Engineer: How does an antibody grip a site where exposed strands mix hydrophobic side chains and backbone hydrogen-bonding groups with charges of both signs? The target is an FeS cluster biogenesis domain-containing protein.

Target sequence: MFTLSEAAAAQIKNSAKQSQSEGLPLRIAAKKNVDGSFHYGVGFEDKTKEEDLAFKSHDITILIAPQSIELLNGTEMDFVKMDDGEERFIFKNPNDPSYTAEDNKSEHNL

Starting Fv: VH: QITLKESGPTLVKPTQTLTLTCTFSGFSSSQLIGPDSWIRQPPGKALEWLALIDDYDSKFNNPSLKSRLTVTKDTSKNQVVLTMTNMDPVDTATYYCARDKGISAFEYWGQGTLVTVSS VL: DIQMTQSPSSLSTSVGDRVTITCRASQGVLSWFAWYQQKPGKAPKLLIYEADSLESGVASRFSGSGSGTDFTFTISSLQPEDVATYFCQQDYDGLYTFGQGTKLEIK

The two are predicted to dock like this:
Amino acid sequence: MFTLSEAAAAQIKNSAKQSQSEGLPLRIAAKKNVDGSFHYGVGFEDKTKEEDLAFKSHDITILIAPQSIELLNGTEMDFVKMDDGEERFIFKNPNDPSYTAEDNKSEHNL
Amino acid sequence: QITLKESGPTLVKPTQTLTLTCTFSGFSSSQLIGPDSWIRQPPGKALEWLALIDDYDSKFNNPSLKSRLTVTKDTSKNQVVLTMTNMDPVDTATYYCARDKGISAFEYWGQGTLVTVSS
Amino acid sequence: DIQMTQSPSSLSTSVGDRVTITCRASQGVLSWFAWYQQKPGKAPKLLIYEADSLESGVASRFSGSGSGTDFTFTISSLQPEDVATYFCQQDYDGLYTFGQGTKLEIK
């Protein structure tokens, strides 16, 4: 199941205002590249497809195409302050090797 | 108005390293953005995608050029930088930066910059 | 790598005619597919994304269809300003690849 954190939802709503996209669904895509790495796409979308997984998180309609569903399973999209002081969206995705490897390092190096 | 602009040298010699900068304007801070890419087009030929970088620390280089390419992002300056090593005359092309609309399509493009590689 | 075969390579037709351009992917790409217009000396312009979704601000005479390996781009009634090169793009495997293009001219 994919989820938005409360912080991510608030920032997504702010971004929708700034781009005149209030009320539009948010499409989230994950892709597994040929080398096994992941990358993500996020965008406001006014068109839905019958095969899309559609649901609400914090009053935001989320759209996920079938091929991204498994890749995003168990993922939380968050909005956090990074070590450099910048605030950014991140994907806490247990299926993504780069997140899982970083998460394991953090636990190990307490 | 949202704009992208490529900057860098227009003439490089074979074996030199090319560095191009894409500067984004008209975006608000903390906005949702799709991945940013570098794409090139040799005169009269098809587009060739080079590399992407996103705001989630993901990078992906075209495997045919992987060891020659480095992409970095400086969010404080709204800039994405491409470095391409060991330039050759076959790398003569117009280089574009482009921003994905978040769903696998490039909605925003820079005007492009022609880079000529010759002695 | 996924290869894109676009046809025809060039096309000359009359104002008001229906134009059809096709792309075939060497393997299935689902609907991870886009169409672009490029005029000489200009950057590409996105027309269609996700195979059949019209980009905002693009004229309704442009349309796309298809899924899997076979994709079609259509201009329902050619206008003089539509003279350009058109090309397809897939990124199913994270590696964006583009068709070679179709140069469209008016007789």

Analyst: It has to cover nonpolar surface while giving partners to the polar groups it shields from water. All structures and binding effects here come from computation, not measurement. Numbering is sequential along each chain; antibody residues carry VH or VL, and the rest are the target's. Each mutant is compared with the parent, the best design so far.

Engineer: What does VH G102Y do in CDR-H3?

Analyst: Predicted affinity increases. Glycine only grazes target G41, V42 and G43, whereas tyrosine lies against R27, V42 and G43, probably filling vacant space. Neighboring VH I103 also gains contact with H39 and Y40 and a backbone hydrogen bond to K31. This becomes the parent.

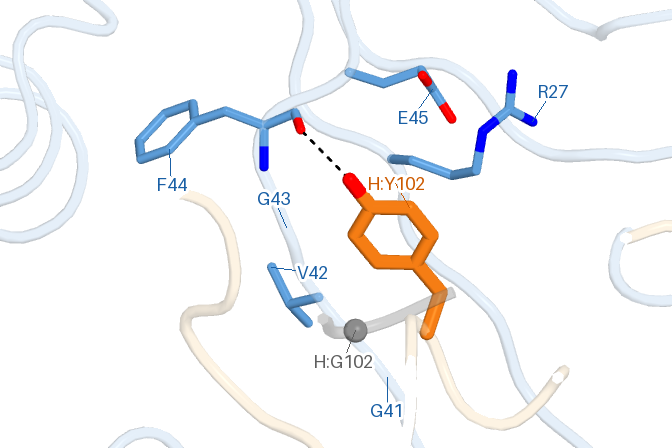
VH G102Y near target R27, V42 and G43, with the old side chain gray, the new one orange and target residues blue. In every panel, a dashed line is a polar contact in that particular model; a bond that most other predictions lack is treated as absent in the text.

Engineer: And VH I103V, next door?

Analyst: Predicted affinity is about unchanged, so the parent stays. Isoleucine touches A29, A30, K31, H39 and Y40, while the shorter valine merely brushes A29. The contacts don't explain why that loss is tolerated.

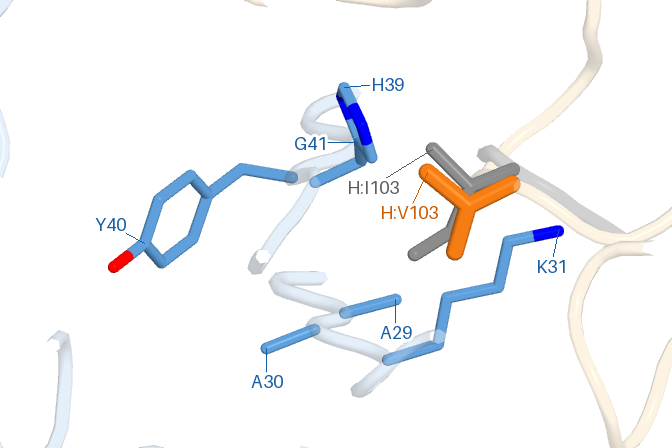
VH I103V beside target A29, K31, H39 and Y40.

Engineer: What about VH F60L in CDR-H2?

Analyst: It is predicted to improve binding and is carried forward. Phenylalanine meets N33, V34 and D35; leucine keeps only N33, but VH S58 gains a hydrogen bond to H39. A smaller side chain may let this region settle more comfortably.

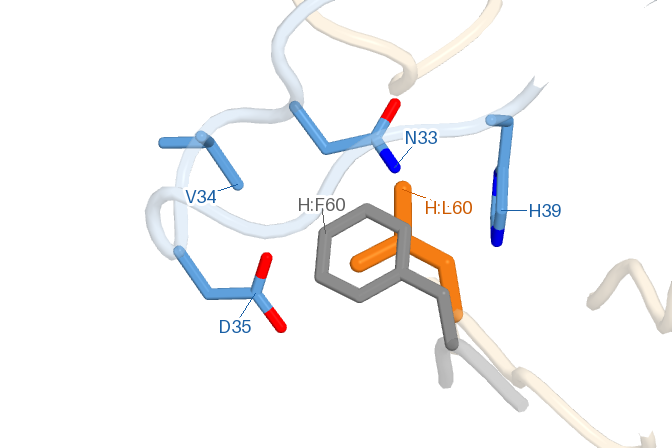
VH F60L with target N33, V34, D35 and H39.

Engineer: How does VH I103L fare?

Analyst: It is expected to make little difference and is not kept. Leucine preserves isoleucine's contacts, including the backbone hydrogen bond to K31, and adds G41. The isomers seem to fill this space comparably in this parent.

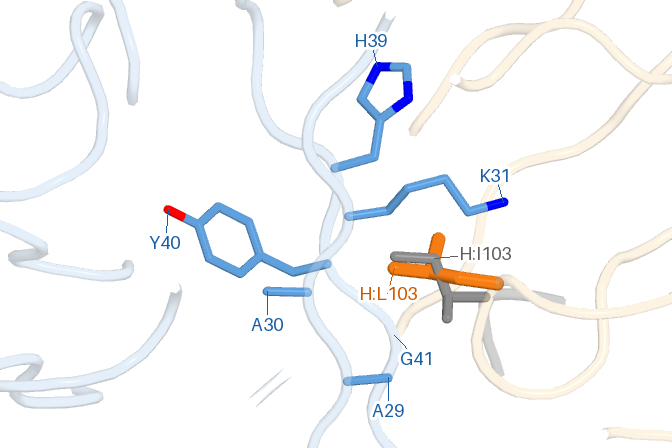
VH I103L among target K31, H39, Y40 and G41.

Engineer: What happens with VH I33Y in CDR-H1?

Analyst: Predicted binding holds roughly steady, and isoleucine stays. Both residues touch V42 and F91 and pair their backbone with that of V42. Tyrosine trades F89 for Y40, apparently a fair exchange of hydrophobic contact, though VH S58 loses its bond to H39.

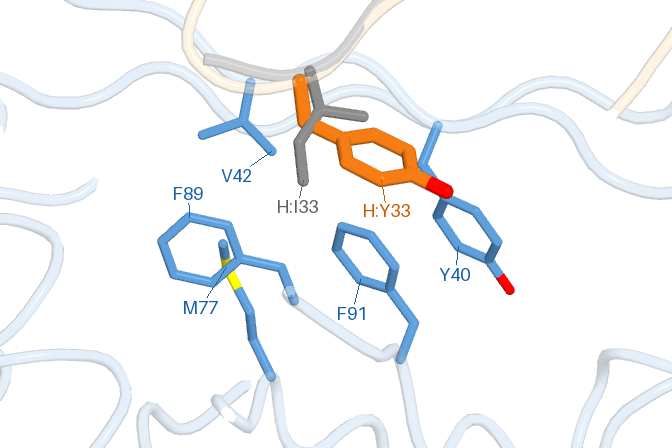
VH I33Y near target Y40, V42, F89 and F91.

Engineer: And the framework substitution VL Y49K?

Analyst: Predicted affinity decreases sharply. Tyrosine's hydrogen bond to E45 becomes a salt bridge, but VL E50 loses its backbone hydrogen bond to target K49, and VH contacts with H39 and G41 go too. The charge pair probably cannot replace the ring's shape and rigidity.

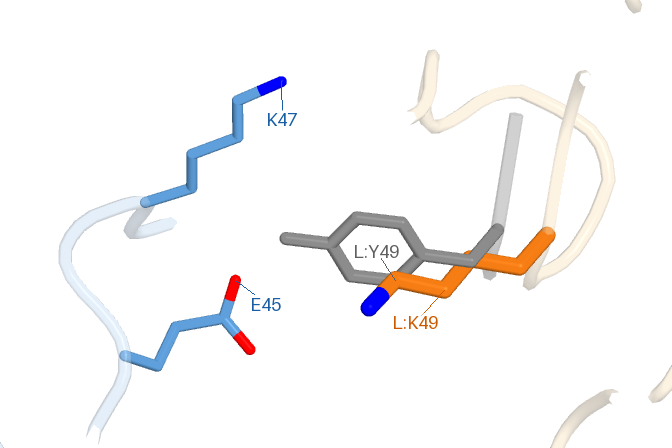
VL Y49K beside target E45 and K47.

Engineer: What does VL D91S do in CDR-L3?

Analyst: It is expected to help, and it joins the parent. The backbone hydrogen bond to K31 remains, while aspartate's salt bridge to that lysine becomes a serine hydrogen bond. A neutral hydroxyl may satisfy K31 at a lower cost in shed water than a carboxylate.

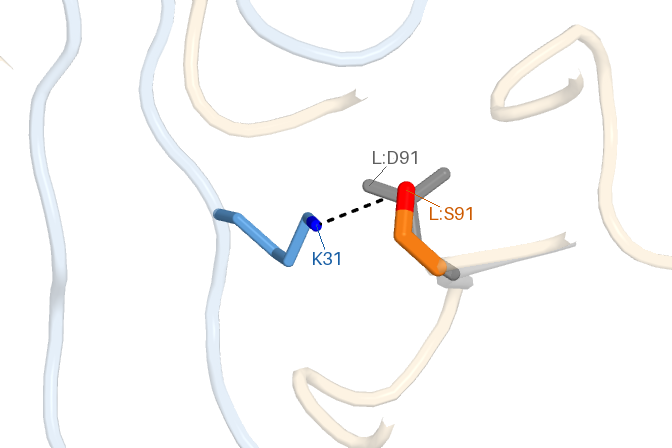
VL D91S next to target K31.

Engineer: How about VH Y56I in CDR-H2?

Analyst: That is predicted to impair binding severely. Tyrosine rests against F89 and hydrogen-bonds to its backbone; isoleucine scarcely reaches R88 or F89. The bond from VH S58 to H39 also disappears. The position seems to need tyrosine's reach, its hydroxyl, or both.

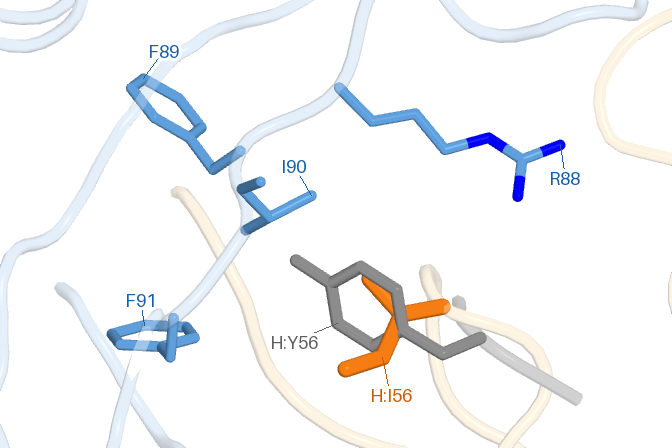
VH Y56I with target R88, F89 and F91.

Engineer: And VL W32N in CDR-L1?

Analyst: It is predicted to diminish binding. Tryptophan covers A30, K31 and Q67, while asparagine offers just a hydrogen bond to Q67. VL D93 and VL L95 also lose interactions with V34. New contacts elsewhere, with H39 and E45, apparently don't compensate for the broad ring.

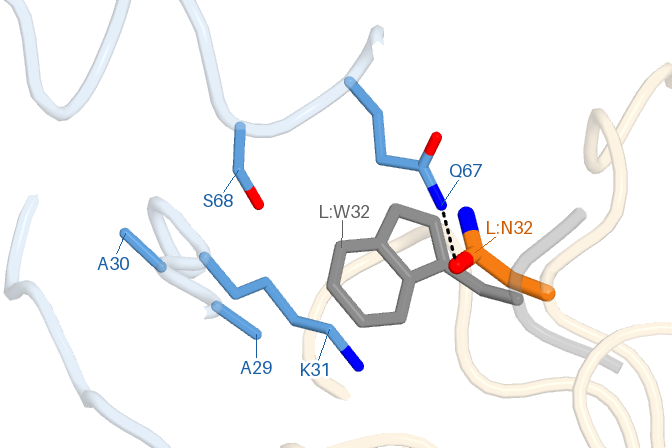
VL W32N near target A30, K31 and Q67.

Engineer: What does VH I103V do in the current parent?

Analyst: Predicted affinity again stays about level, and the parent is unchanged. This time valine retains A29, K31, H39, Y40 and the backbone hydrogen bond, missing only A30. A slightly smaller hydrophobic residue seems adequate.

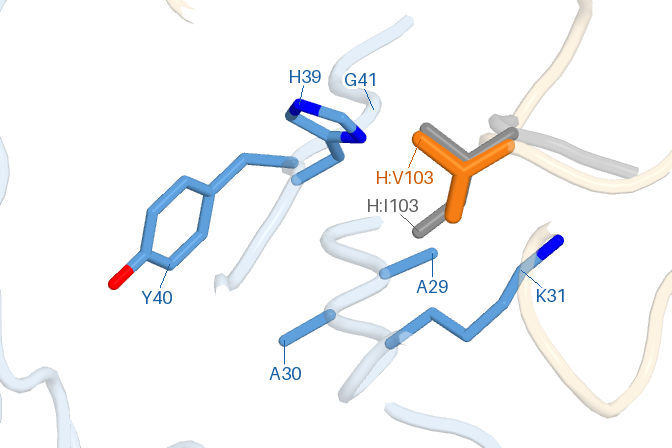
VH I103V with target A29, A30, K31, H39 and Y40.

Engineer: What about VH I33D?

Analyst: It is expected to hurt badly. Backbone pairing with V42 survives, but the side-chain contacts with V42, F89 and F91 vanish, as does the backbone bond between VH S30 and F44. Since tyrosine is tolerated, the likely problem is a short, charged group on a hydrophobic patch.

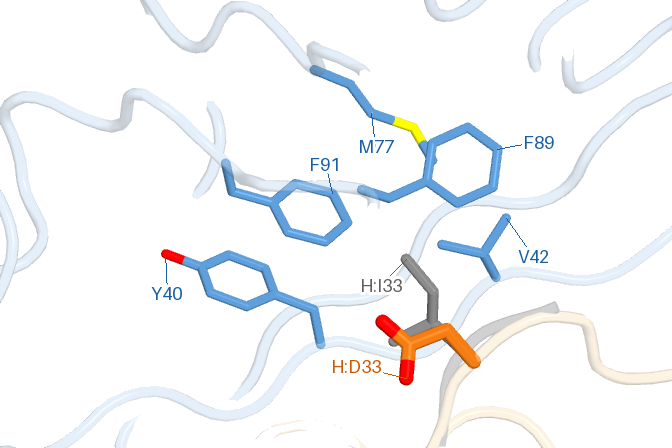
VH I33D beside target V42, F89 and F91.

Engineer: And its CDR-H1 neighbor, with VH G34I?

Analyst: Predicted affinity decreases greatly. Glycine lightly touches Y40, and isoleucine finds no stable target contact. VH I33 loses F89 and VH S58 loses its bond to H39, suggesting that the loop needs glycine's small size or backbone freedom.

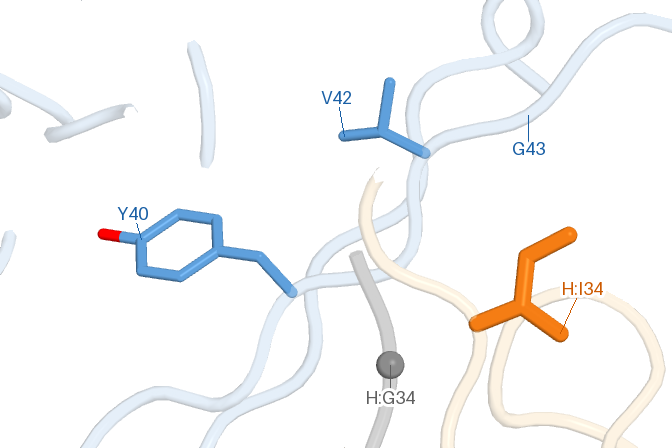
VH G34I near target Y40, V42 and G43.

Engineer: How does VH I103M compare?

Analyst: No clear change in binding is predicted, so it is not adopted. Methionine keeps K31, H39, Y40 and the backbone hydrogen bond, exchanging A29 and A30 for G41. VH Y102 shifts a hydrogen bond from E45 to the G43 backbone. These trades appear to balance.

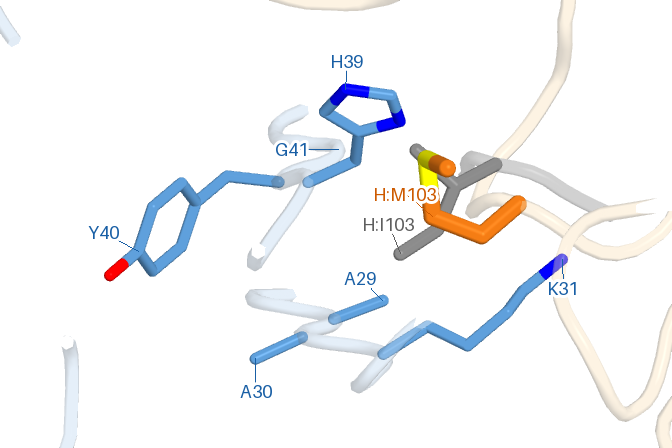
VH I103M among target K31, H39, Y40 and G41.

Engineer: And VH I103L in this parent?

Analyst: Here it is predicted to boost binding, and it is kept. Leucine again adds G41. Elsewhere, VH I33 gains Y40, VL Y49 leans against E45, and VL E50 forms a salt bridge with R27, although VH L52 loses H39 and VH Y102 its bond to E45. The earlier, neutral leucine mutant lacks only VL D91S. Both positions touch K31, so they may be coupled.

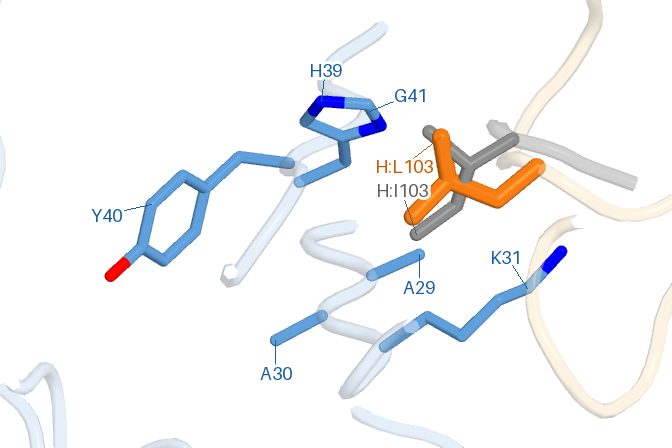
VH I103L beside target A29, K31, Y40 and G41.

Engineer: What does VH L60M do?

Analyst: Predicted affinity is much the same, and leucine stays. Methionine keeps N33 and touches D35 instead of H39. Either aliphatic side chain seems to suit this spot.

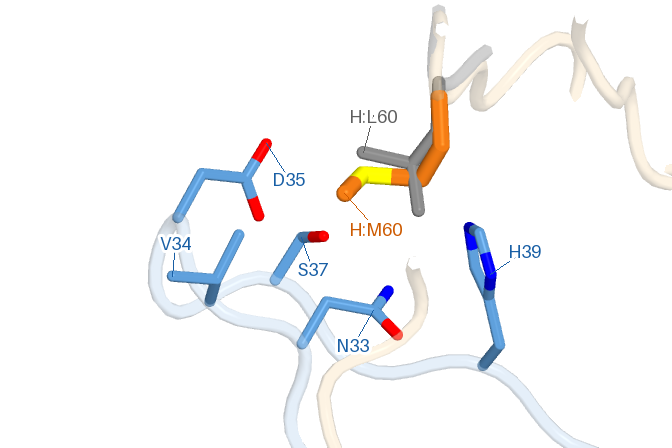
VH L60M with target N33, D35 and H39.

Engineer: How about VL S91Y?

Analyst: It is predicted to diminish binding strongly. Serine's side-chain and backbone hydrogen bonds to K31 give way to a glancing contact. VL S31 loses its backbone bond to Q67 and VL W32 loses A30, despite some VH gains at F89 and V42. The ring is probably too bulky here.

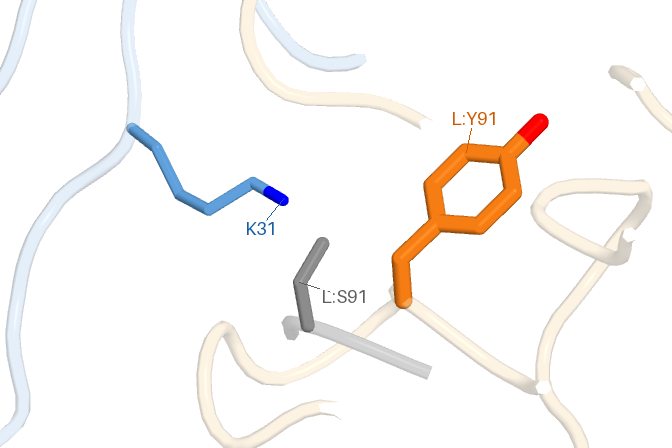
VL S91Y next to target K31.

Engineer: And VL G94Y in CDR-L3?

Analyst: Predicted affinity decreases steeply. Glycine just skims K31 and N33. Tyrosine reaches V34, but VL L30 and VL S31 lose their interactions with Q67, and VH I33 loses Y40. Added bulk or a less flexible backbone may displace the surrounding loops.

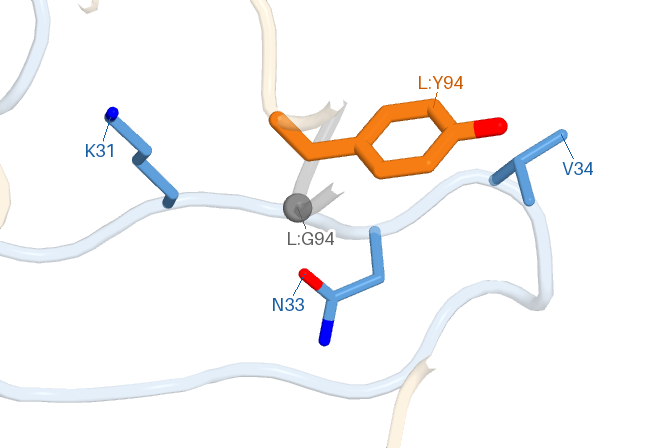
VL G94Y near target K31, N33 and V34.

Engineer: Which design ranks best overall?

Analyst: The one with VH F60L+G102Y+I103L and VL D91S. Its predicted binding is far better than the starting design's, and its interface is modelled with confidence.

Final Fv: VH: QITLKESGPTLVKPTQTLTLTCTFSGFSSSQLIGPDSWIRQPPGKALEWLALIDDYDSKLNNPSLKSRLTVTKDTSKNQVVLTMTNMDPVDTATYYCARDKYLSAFEYWGQGTLVTVSS VL: DIQMTQSPSSLSTSVGDRVTITCRASQGVLSWFAWYQQKPGKAPKLLIYEADSLESGVASRFSGSGSGTDFTFTISSLQPEDVATYFCQQSYDGLYTFGQGTKLEIK

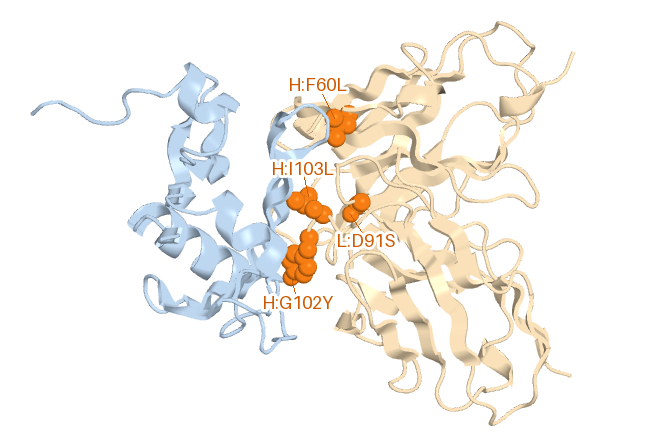
The whole final complex, with the target pale blue, the binder pale orange and side chains that differ from the start as orange spheres.

Engineer: So what does this target want from a binder?

Analyst: The predictions favor hydrophobic cover over its strands, supported by backbone hydrogen bonds. VH S30, VH L32 and VH I33 pair with the target backbone around V42 and F44, and VH 33 needs a sizable, largely nonpolar side chain. Tyrosine suits VH 56, against F89, and VH 102, against R27 and G43. VH 60 prefers leucine or methionine. VH 103 accepts several aliphatic residues, with leucine ahead once VL S91 is present.

In VL, the favored choices are tryptophan at VL 32, tyrosine at VL 49 facing E45, and a small, neutral hydrogen-bonding residue at VL 91 for K31. VL E50 and VL D52 supply salt bridges to target K49, though no mutant tests them.

The predictions argue against a carboxylate at VH 33, a large ring at VL 91, bulky replacements for VH G34 or VL G94, and giving up the aromatics at VH 56, VL 32 or VL 49, even where a new polar bond forms in exchange.